# Mutations in a minibinder against a Crp/Fnr family regulator

Target, a Crp/Fnr family transcriptional regulator from Alphaproteobacteria: MRTGETMTPCTGCPLLDCPGLKQMDEERRREIETFKQGEIVLERGGQVLTQGARSNEIYTVLSGVLIRFRLMEDGRRQIINFLFPGDLVGLQAMLDEPMTHGVEALTPARLCIFPRDRFIEFVGRNPDMGYDVIWLAAKEESALEEHLVALGQRNARERIAYLALFIVKRAEGTCLASEGRVEISVTQGQVADMLGLSLVHTNRSMQSLRRDGLVRWSLNAIEIPDPEAVSRLVHYDPALFGPRPYL

Starting design, a 91-residue minibinder: RSSSFDRAFRFALRFAKQMKKAGQPGKKHTLIFPNGDNPDGQIIITITLNGKDDDDDDRVFRFEFRFDDDDDDDRFRLDLDEDELDRLLRR

In silico complex, binder last:
């Protein structure tokens, strides 16, 4: 019997204990429980959203980390963003068009399943949650804007430091990390796919950051001993708002 | 009576077809749904595309079902090729 195959009761939801996530009152919890269809458990590399397919569902990440990516027609891949516990996945399905991206588990992951076709009715009955969805969409837009600035204006060393800081700070808000360190396996190829760098340039820049004591990016962990120093280096401050809401 | 199972299975069929488009051979996806006939029960469906044990070209989708109760006989397996999957998706 595999314990990971039991549906997560909302009273035991792992998101309840995450300091960077907004506390959920009893009424909200009951509304979400009645709306939830089920859960999906993914191995590393499993996809919950497929580029070019329509999705009838919207998801919340309960545990694990995923990547949002686009495949180019020549086989190259652009990683668009990292997704952490509490994140809303597949909101773009509300456009009722084939997905423009895929979403793949970077670590073993678990997600709640919500029906797309009843989503508008649900947020209409629950205006606070409607605001929270807007908040999450706005924060996603802000994160993508910052990634774009990194790609357009930062050199390779700065891009890697920026990404390390982004991942570590997002992970700290979701119980995945503490004290500037997250245990996560992000390959150099994935870093290159996110930051538009060659593997050689990625490796060289990572070695430079390690030598200067700014970022220690190993096979199984990302560590930033002094996040403020990195924040100054890349002109990016990840700590701007209160706790993140989630569904 | 098995309305919850029919809904869960239909979801699994749609999801399997989506995952074939993504090319997810050997990956395991586990779906967990409430059992409408047993409020404390679960319907668990595990989907493997070209399963680890059956990397043969003849087999495309493996569905393993488990009903979360105290009976060991609640496990079923269904192997479908793409034509069979498409037929079941048509209602």
């Amino acid at each position: 019997m595999r314990t990971g195959e039991t549906m997560t009761p909302c009273t035991g939801c792992p998101l309840l204990d995450c300091p960077g996530l907004k506390q959920m009152d009893e009424e909200r919890r009951r509304e979400i429980e009645t709306f939830k269809q089920g859960e999906i458990v993914l191995e590393r590399g499993g996809q919950v959203l497929t580029q070019g397919a329509r999705s009838n569902e919207i998801y919340t990440v309960l545990s694990g980390v995923l990547i949002r990516f686009r495949l180019m027609e020549d086989g190259r891949r652009q990683i668009i963003n990292f997704l952490f516990p509490g994140d809303l996945v597949g909101l773009q399905a509300m456009l009722d068009e084939p997905m423009t991206h895929g979403v793949e588990a970077l670590t073993p992951a678990r997600l709640c399943i919500f029906p797309r076709d009843r989503f508008i009715e649900f947020v209409g009955r629950n205006p606070d949650m409607g605001y929270d969805v807007i908040w999450l969409a706005a924060k996603e837009e802000s994160a993508l804007e910052e990634h774009l600035v990194a790609l357009g204006q930062r050199n390779a060393r700065e891009r890697i430091a920026y990404l390390a800081l982004f991942i570590v700070k997002r992970a700290e808000g979701t119980c995945l990390a503490s004290e500037g360190r997250v245990e996560i396996s992000v390959t150099q190829g994935q870093v290159a796919d996110m930051l538009g760098l060659s593997l050689v340039h990625t490796n060289r820049s990572m070695q430079s950051l390690r030598r200067d004591g700014l970022v220690r990016w190993s096979l199984n962990a990302i560590e930033i001993p002094d996040p403020e120093a990195v924040s100054r280096l890349v002109h990016y401050d990840p700590a701007l708002f209160g706790p993140r809401p989630y569904l | 009576r098995s309305s919850s199972f029919d809904r869960a299975f239909r979801f699994a069929l749609r999801f399997a077809k989506q995952m074939k488009k993504a090319g997810q051979p050997g990956k395991k996806h586990t779906l967990i749904f409430p059992n409408g006939d047993n409020p404390d029960g679960q319907i668990i469906i595990t989907i493997t595309l070209n399963g680890k044990d059956d990397d043969d070209d003849d087999r495309v989708f493996r569905f393993e079902f488990r009903f979360d109760d105290d009976d060991d006989d609640d496990r079923f397996r269904l192997d479908l090729d793409e034509d069979e999957l498409d037929r079941l998706l048509r209602r």

The binder's first strand pairs with the target strand at Glu39 and Val41. Its first helix covers target Ile40, Val48, Thr50, Glu57 and Ile113, and the loop between them meets target Arg44 to Gln47. All structures and binding outcomes here come from computation, not experiment.

Mutations are always in the binder. Each variant is built on, and compared with, the best design so far.

## Histidine 29 to isoleucine, isoleucine 45 to valine, arginine 66 to aspartate

According to the structural model, these mutations leave binding about the same, and they are not kept. Ile29 loses histidine's hydrogen bond to the target's Gln47 backbone but adds packing on target Ile40. Asp66 gives up a salt bridge with target Glu5, and position 45 makes no steady contact. New contacts near the target's N-terminus may offset the losses.

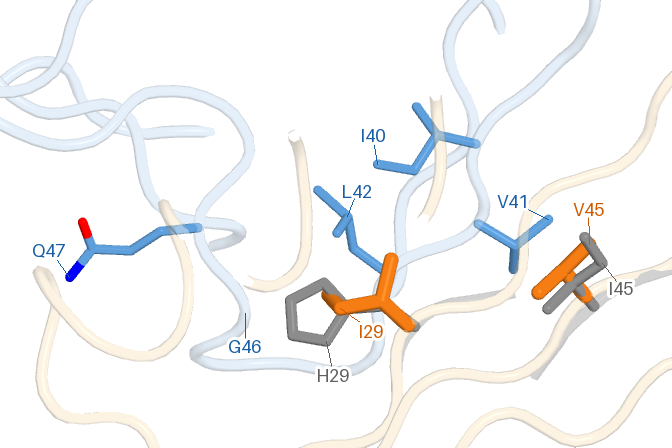
Histidine 29 to isoleucine and isoleucine 45 to valine with target Ile40, Leu42 and Gln47, showing old side chains in gray, new in orange and target residues in blue. In every panel, a dashed line is a polar contact in that particular model; the discussion ignores those that don't recur across predictions.

## Phenylalanine 33 to tyrosine, glutamine 42 to glutamate, aspartate 68 to tyrosine

This variant is predicted to be stickier toward the target and becomes the best design so far. Phe33 rested only on target Gln37, whereas Tyr33 also hydrogen-bonds to it and reaches Gly38 and Ile113. Gln42 only grazed target Met7, while Glu42 bonds to its backbone and packs on Thr6. Tyr68 has no steady partner. No single mutation can be credited.

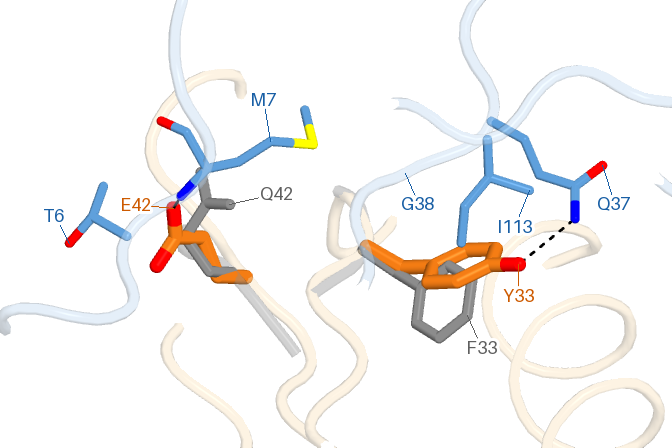
Phenylalanine 33 to tyrosine and glutamine 42 to glutamate, with target Thr6, Met7, Gln37 and Ile113.

## Lysine 28 to arginine

The prediction for this mutation is affinity-neutral, and it is set aside. Both loop residues bond to target Glu43 through their own backbone, which probably explains the tolerance.

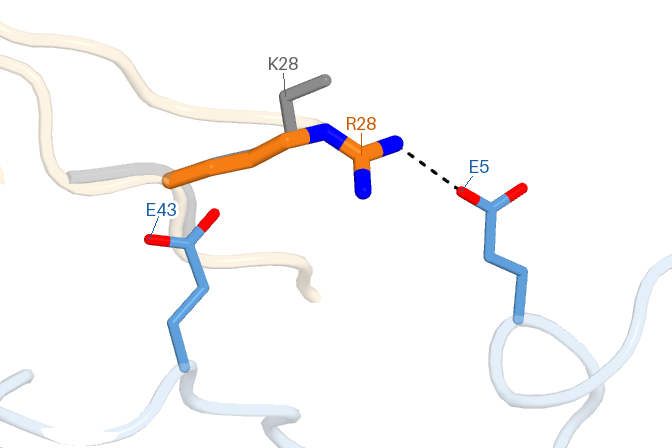
Lysine 28 to arginine, with target Glu5 and Glu43.

## Threonine 30 to phenylalanine

In the model, this mutation sharply decreases binding and is dropped. Thr30 pairs backbone to backbone with target Val41, but the variant cannot be placed reliably on the target. A bulky ring may obstruct the strand pairing.

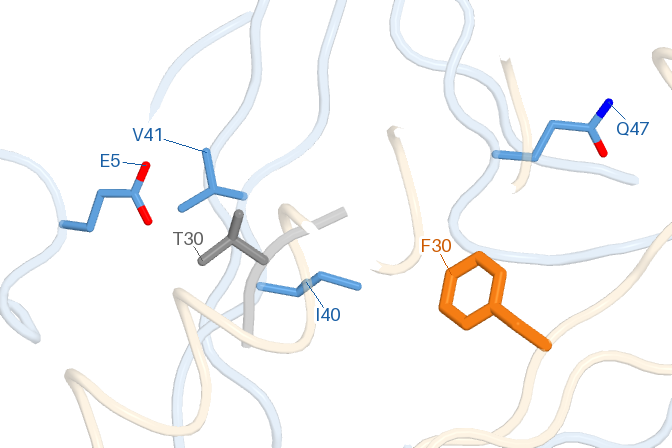
Threonine 30 to phenylalanine, overlaid on the earlier design's pose, with target Glu5, Ile40 and Val41.

## Arginine 7 to methionine

This mutation leaves the binder no more or less sticky in the prediction and is not adopted. Met7 of the binder's helix packs on target Gln37, which arginine only brushed, but this seems to add little.

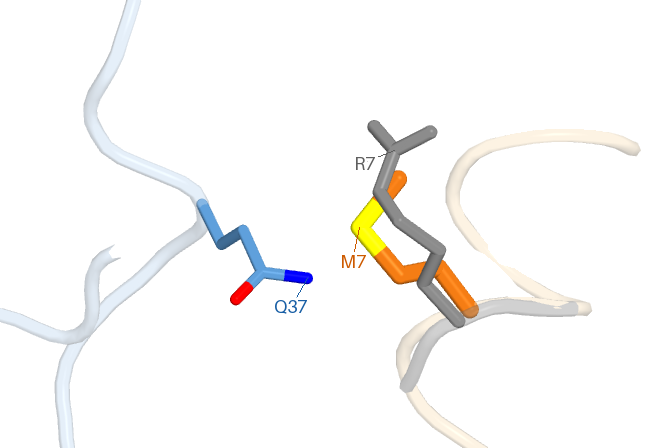
Arginine 7 to methionine, with target Gln37.

## Phenylalanine 15 to tryptophan

This mutation is computed to be affinity-reducing and is discarded. Phe15 packs from the helix onto target Ile40 and Val48. Trp15 keeps Ile40 and bonds to the target's Gln47 backbone but loses Val48, while binder Lys28 loses its bond to target Glu43. The larger ring may be too bulky here.

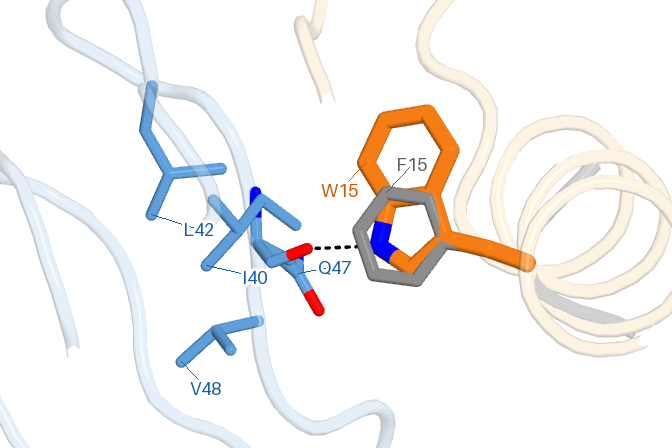
Phenylalanine 15 to tryptophan, with target Ile40, Gln47 and Val48.

## Aspartate 72 to glycine

According to the model, this mutation leaves binding unaffected, and it is not retained. Neither residue, in the fourth strand, makes steady contact with the target.

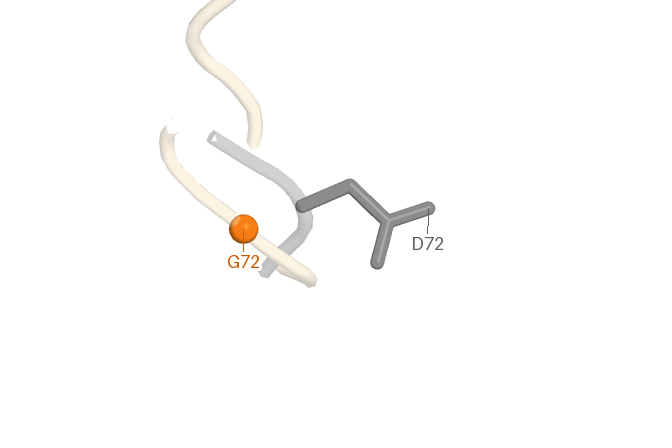
Aspartate 72 to glycine, with no target residue close enough to draw.

## Isoleucine 32 to valine

Predicted stickiness is essentially unchanged, so Ile32 stays. Valine loses contact with target Glu5 but preserves packing on Thr6 and Met7 and backbone pairing with Glu39. Either β-branched side chain appears to suit this strand.

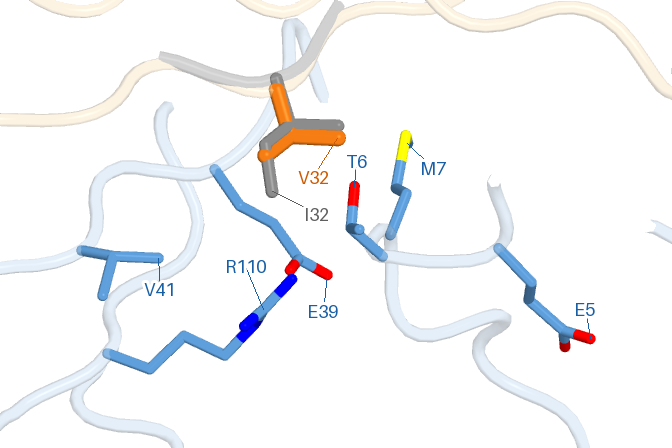
Isoleucine 32 to valine, with target Glu5, Thr6, Met7 and Glu39.

## Lysine 28 to arginine, tyrosine 33 to phenylalanine, aspartate 72 to glycine

The computed verdict on this combination is affinity-reducing, and it is dropped. Phe33 loses the hydrogen bond to target Gln37 and packing on Ile113, Arg28 loses the backbone bond to target Glu43, and Gly72 remains uninvolved. The mutations at 28 and 72 are neutral alone, so the missing hydroxyl is a suspect, though the combination may matter.

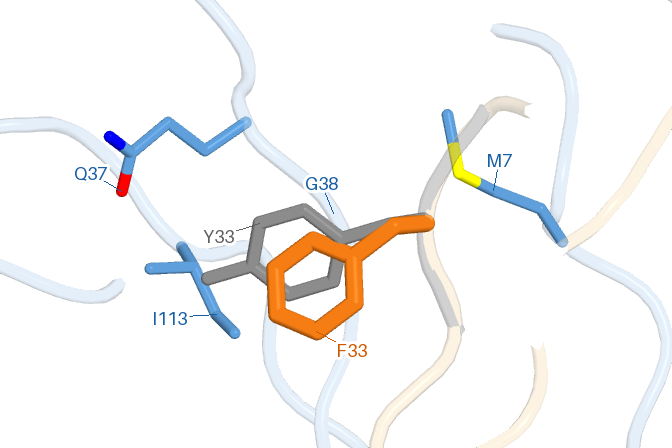
Tyrosine 33 to phenylalanine, with target Gln37, Gly38 and Ile113.

## Lysine 21 to proline, alanine 22 to phenylalanine, aspartate 70 to histidine

The model indicates that these mutations decrease binding, and none is kept. Lys21 lay against target Thr50 and Gly52, and Ala22 skimmed Gln47 and Thr50. Neither replacement holds a contact, and position 70 has none before or after. Proline may distort the helix, since nearby binder Gln24 also loses its hold on target Gly45 and Gly46.

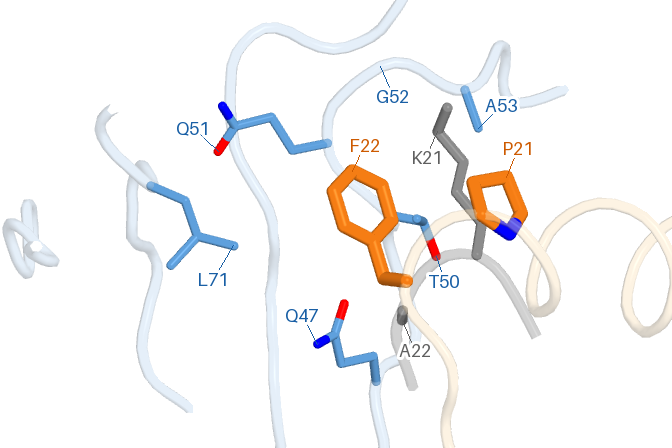
Lysine 21 to proline and alanine 22 to phenylalanine, with target Gln47, Thr50 and Gly52.

## Phenylalanine 15 to leucine, threonine 30 to leucine, glutamate 42 to methionine

This variant is predicted to be far less sticky and is discarded. No dependable bound arrangement emerges, so its contacts cannot be read. It again enlarges position 30, and methionine lacks the carboxylate with which Glu42 can bond to the target's Met7 backbone, but the cause is not isolated.

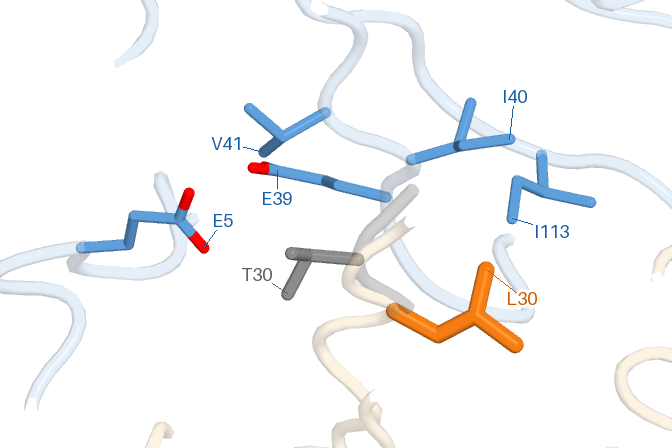
Threonine 30 to leucine, with target Glu39, Ile40 and Val41.

## Glutamine 24 to asparagine, histidine 29 to threonine, tyrosine 33 to phenylalanine

These mutations are modelled as affinity-neutral and are not carried forward. The shorter Asn24 keeps a bond to the target's Gly45 backbone but loses Gly46 and Gln47. Phe33 retains only packing on target Gln37. Thr29 adds target Ile40 to the existing Leu42 contact, which may compensate. Losing the tyrosine hydroxyl is evidently not always costly.

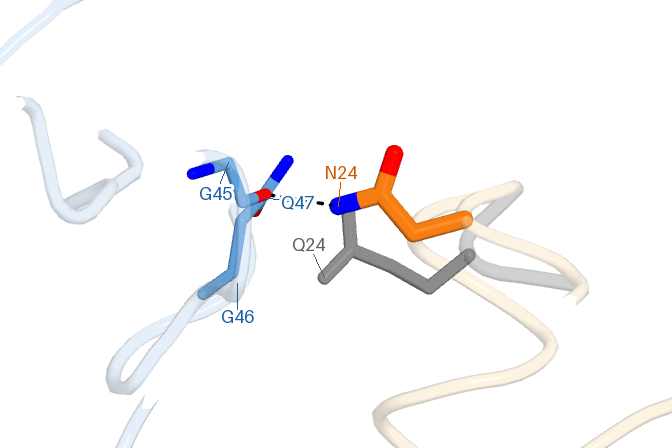
Glutamine 24 to asparagine, with target Gly45, Gly46 and Gln47.

## Phenylalanine 15 to tyrosine, lysine 28 to phenylalanine, tyrosine 33 to arginine

According to the model, these mutations greatly decrease binding, and they are dropped. The complex is too uncertain to show new contacts. Plausible costs include a hydroxyl near target Ile40 and Val48, a lost positive charge near Glu43, and a charged side chain replacing the ring on Gly38 and Ile113.

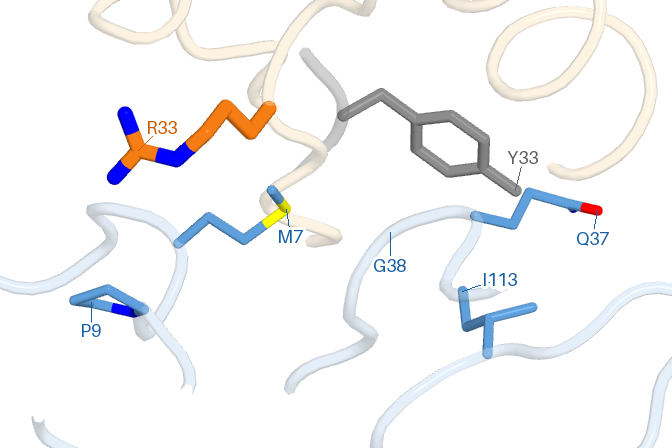
Tyrosine 33 to arginine, overlaid on the earlier design's pose, with target Gln37, Gly38 and Ile113.

## Glutamine 24 to asparagine, lysine 27 to phenylalanine, tyrosine 33 to phenylalanine

The binder is expected to be much less sticky with these mutations, which are not kept. Phe27 loses lysine's bond to the target's Arg44 backbone and its packing on Gly45. Asn24 only grazes target Gln47, and Phe33 again loses the Gln37 bond and Ile113. The mutations at 24 and 33 are tolerated alongside Thr29, which points toward position 27 without isolating it.

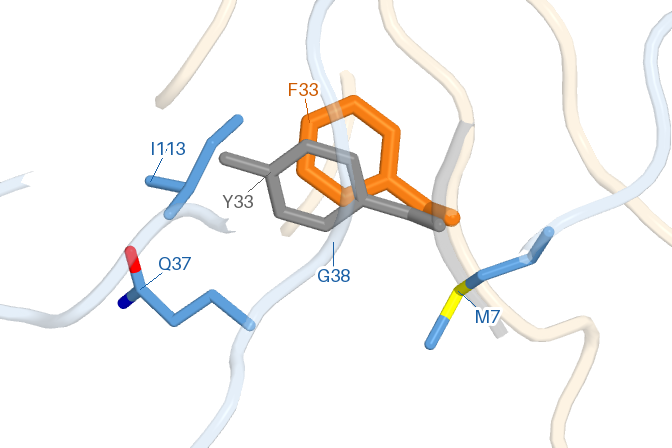
Tyrosine 33 to phenylalanine, with target Gln37, Gly38 and Ile113.

## Tyrosine 33 to leucine

This mutation is predicted to be affinity-reducing, so Tyr33 stays. Leucine only brushes target Met7, Gln37 and Gly38, with no hydrogen bond and no Ile113 contact. A broad ring probably covers this glycine-containing surface better.

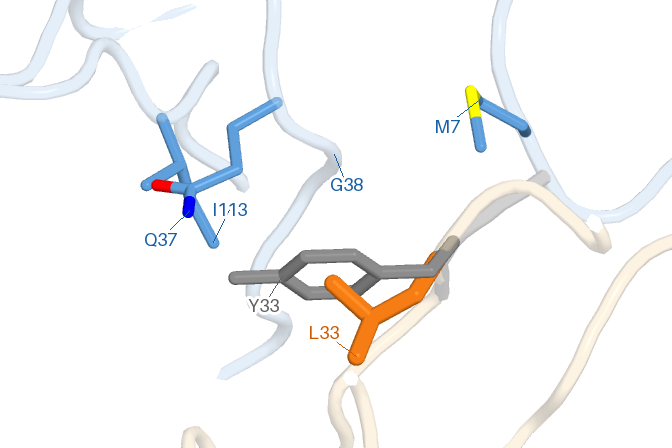
Tyrosine 33 to leucine, with target Met7, Gln37, Gly38 and Ile113.

## Phenylalanine 15 to leucine

In the structural model, this mutation increases binding, giving a new best design so far. Phenylalanine packed on target Ile40 and Val48, yet leucine only lightly meets Ile40 and Gln47. Binder His29 gains target Gly46, while binder Phe11 loses Ile40. These contacts do not explain the gain, although a smaller side chain may let the binder settle better. The result suggests that the earlier Leu15 variant suffered from its other mutations.

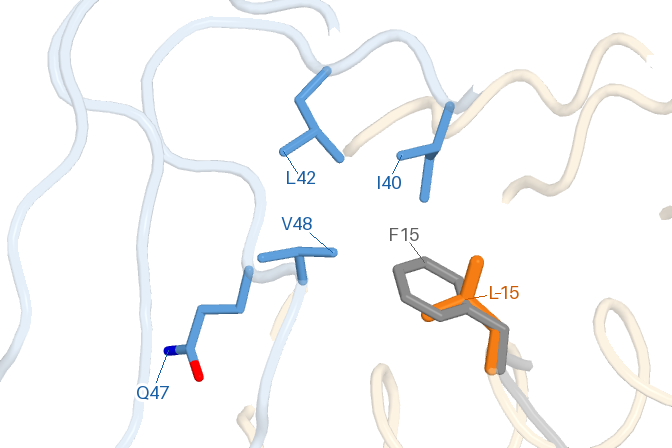
Phenylalanine 15 to leucine, with target Ile40, Gln47 and Val48.

## Methionine 19 to glutamate, glutamine 24 to asparagine, lysine 28 to arginine

These mutations make the binder far less sticky in the prediction and are discarded. Glu19 bonds to the target's Gln47 backbone, where methionine had no steady contact. However, Asn24 loses both of glutamine's hydrogen bonds, Arg28 loses the backbone bond to target Glu43, and binder Lys21 leaves target Thr50 and Gly52. A charge at position 19 may unsettle the helix and loop, but its role is not isolated.

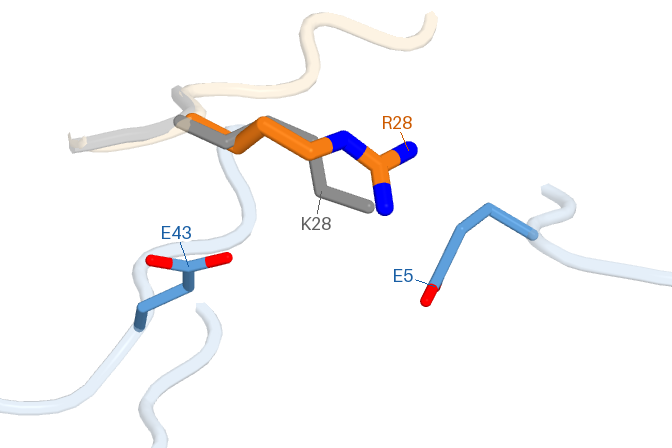
Lysine 28 to arginine, with target Glu5 and Glu43.

## The final design

The best design overall carries Leu15, Tyr33, Glu42 and Tyr68: RSSSFDRAFRFALRLAKQMKKAGQPGKKHTLIYPNGDNPDGEIIITITLNGKDDDDDDRVFRFEFRFYDDDDDDRFRLDLDEDELDRLLRR

It is predicted to bind better than the starting design, with a confidently modelled interface. Here binder Glu42 forms a salt bridge with target Arg2, and Tyr68 packs on the same arginine. Tyr33 keeps its packing, though its hydrogen bond to target Gln37 is no longer seen.

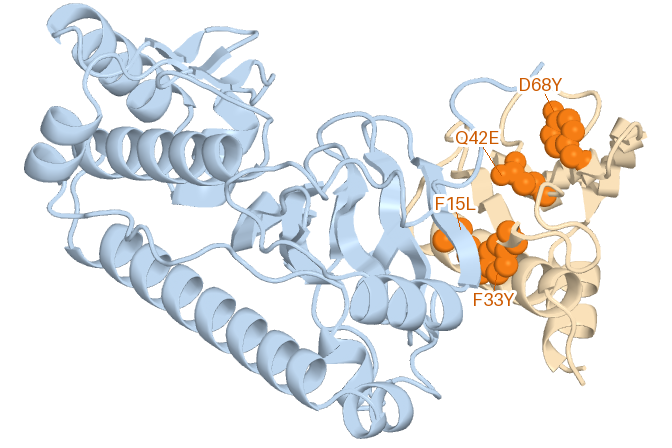
The final complex, with the target in pale blue, the binder in pale orange and side chains that differ from the start as orange spheres.

## What the target wants

The predictions favor a binder strand paired with target Glu39 and Val41, with compact threonine at 30, isoleucine or valine at 32, and an aromatic ring, preferably tyrosine, at 33. Glu42 suits the target's N-terminal segment, although it is never tested alone.

In the helix, they favor leucine over phenylalanine or tryptophan at 15. Binder Phe11 on target Ile113, Arg14 paired with Glu57, and Gln18 and Lys21 on Thr50 complete this face. In the binder's loop, Gln24 and Lys27 supply long polar side chains that reach the target backbone from Arg44 to Gln47.

The predictions disfavor bulk at 30, tryptophan at 15 and leucine at 33. On the weaker evidence of combined mutations, they also argue against proline at 21, glutamate at 19 and aromatic rings at 27 or 28.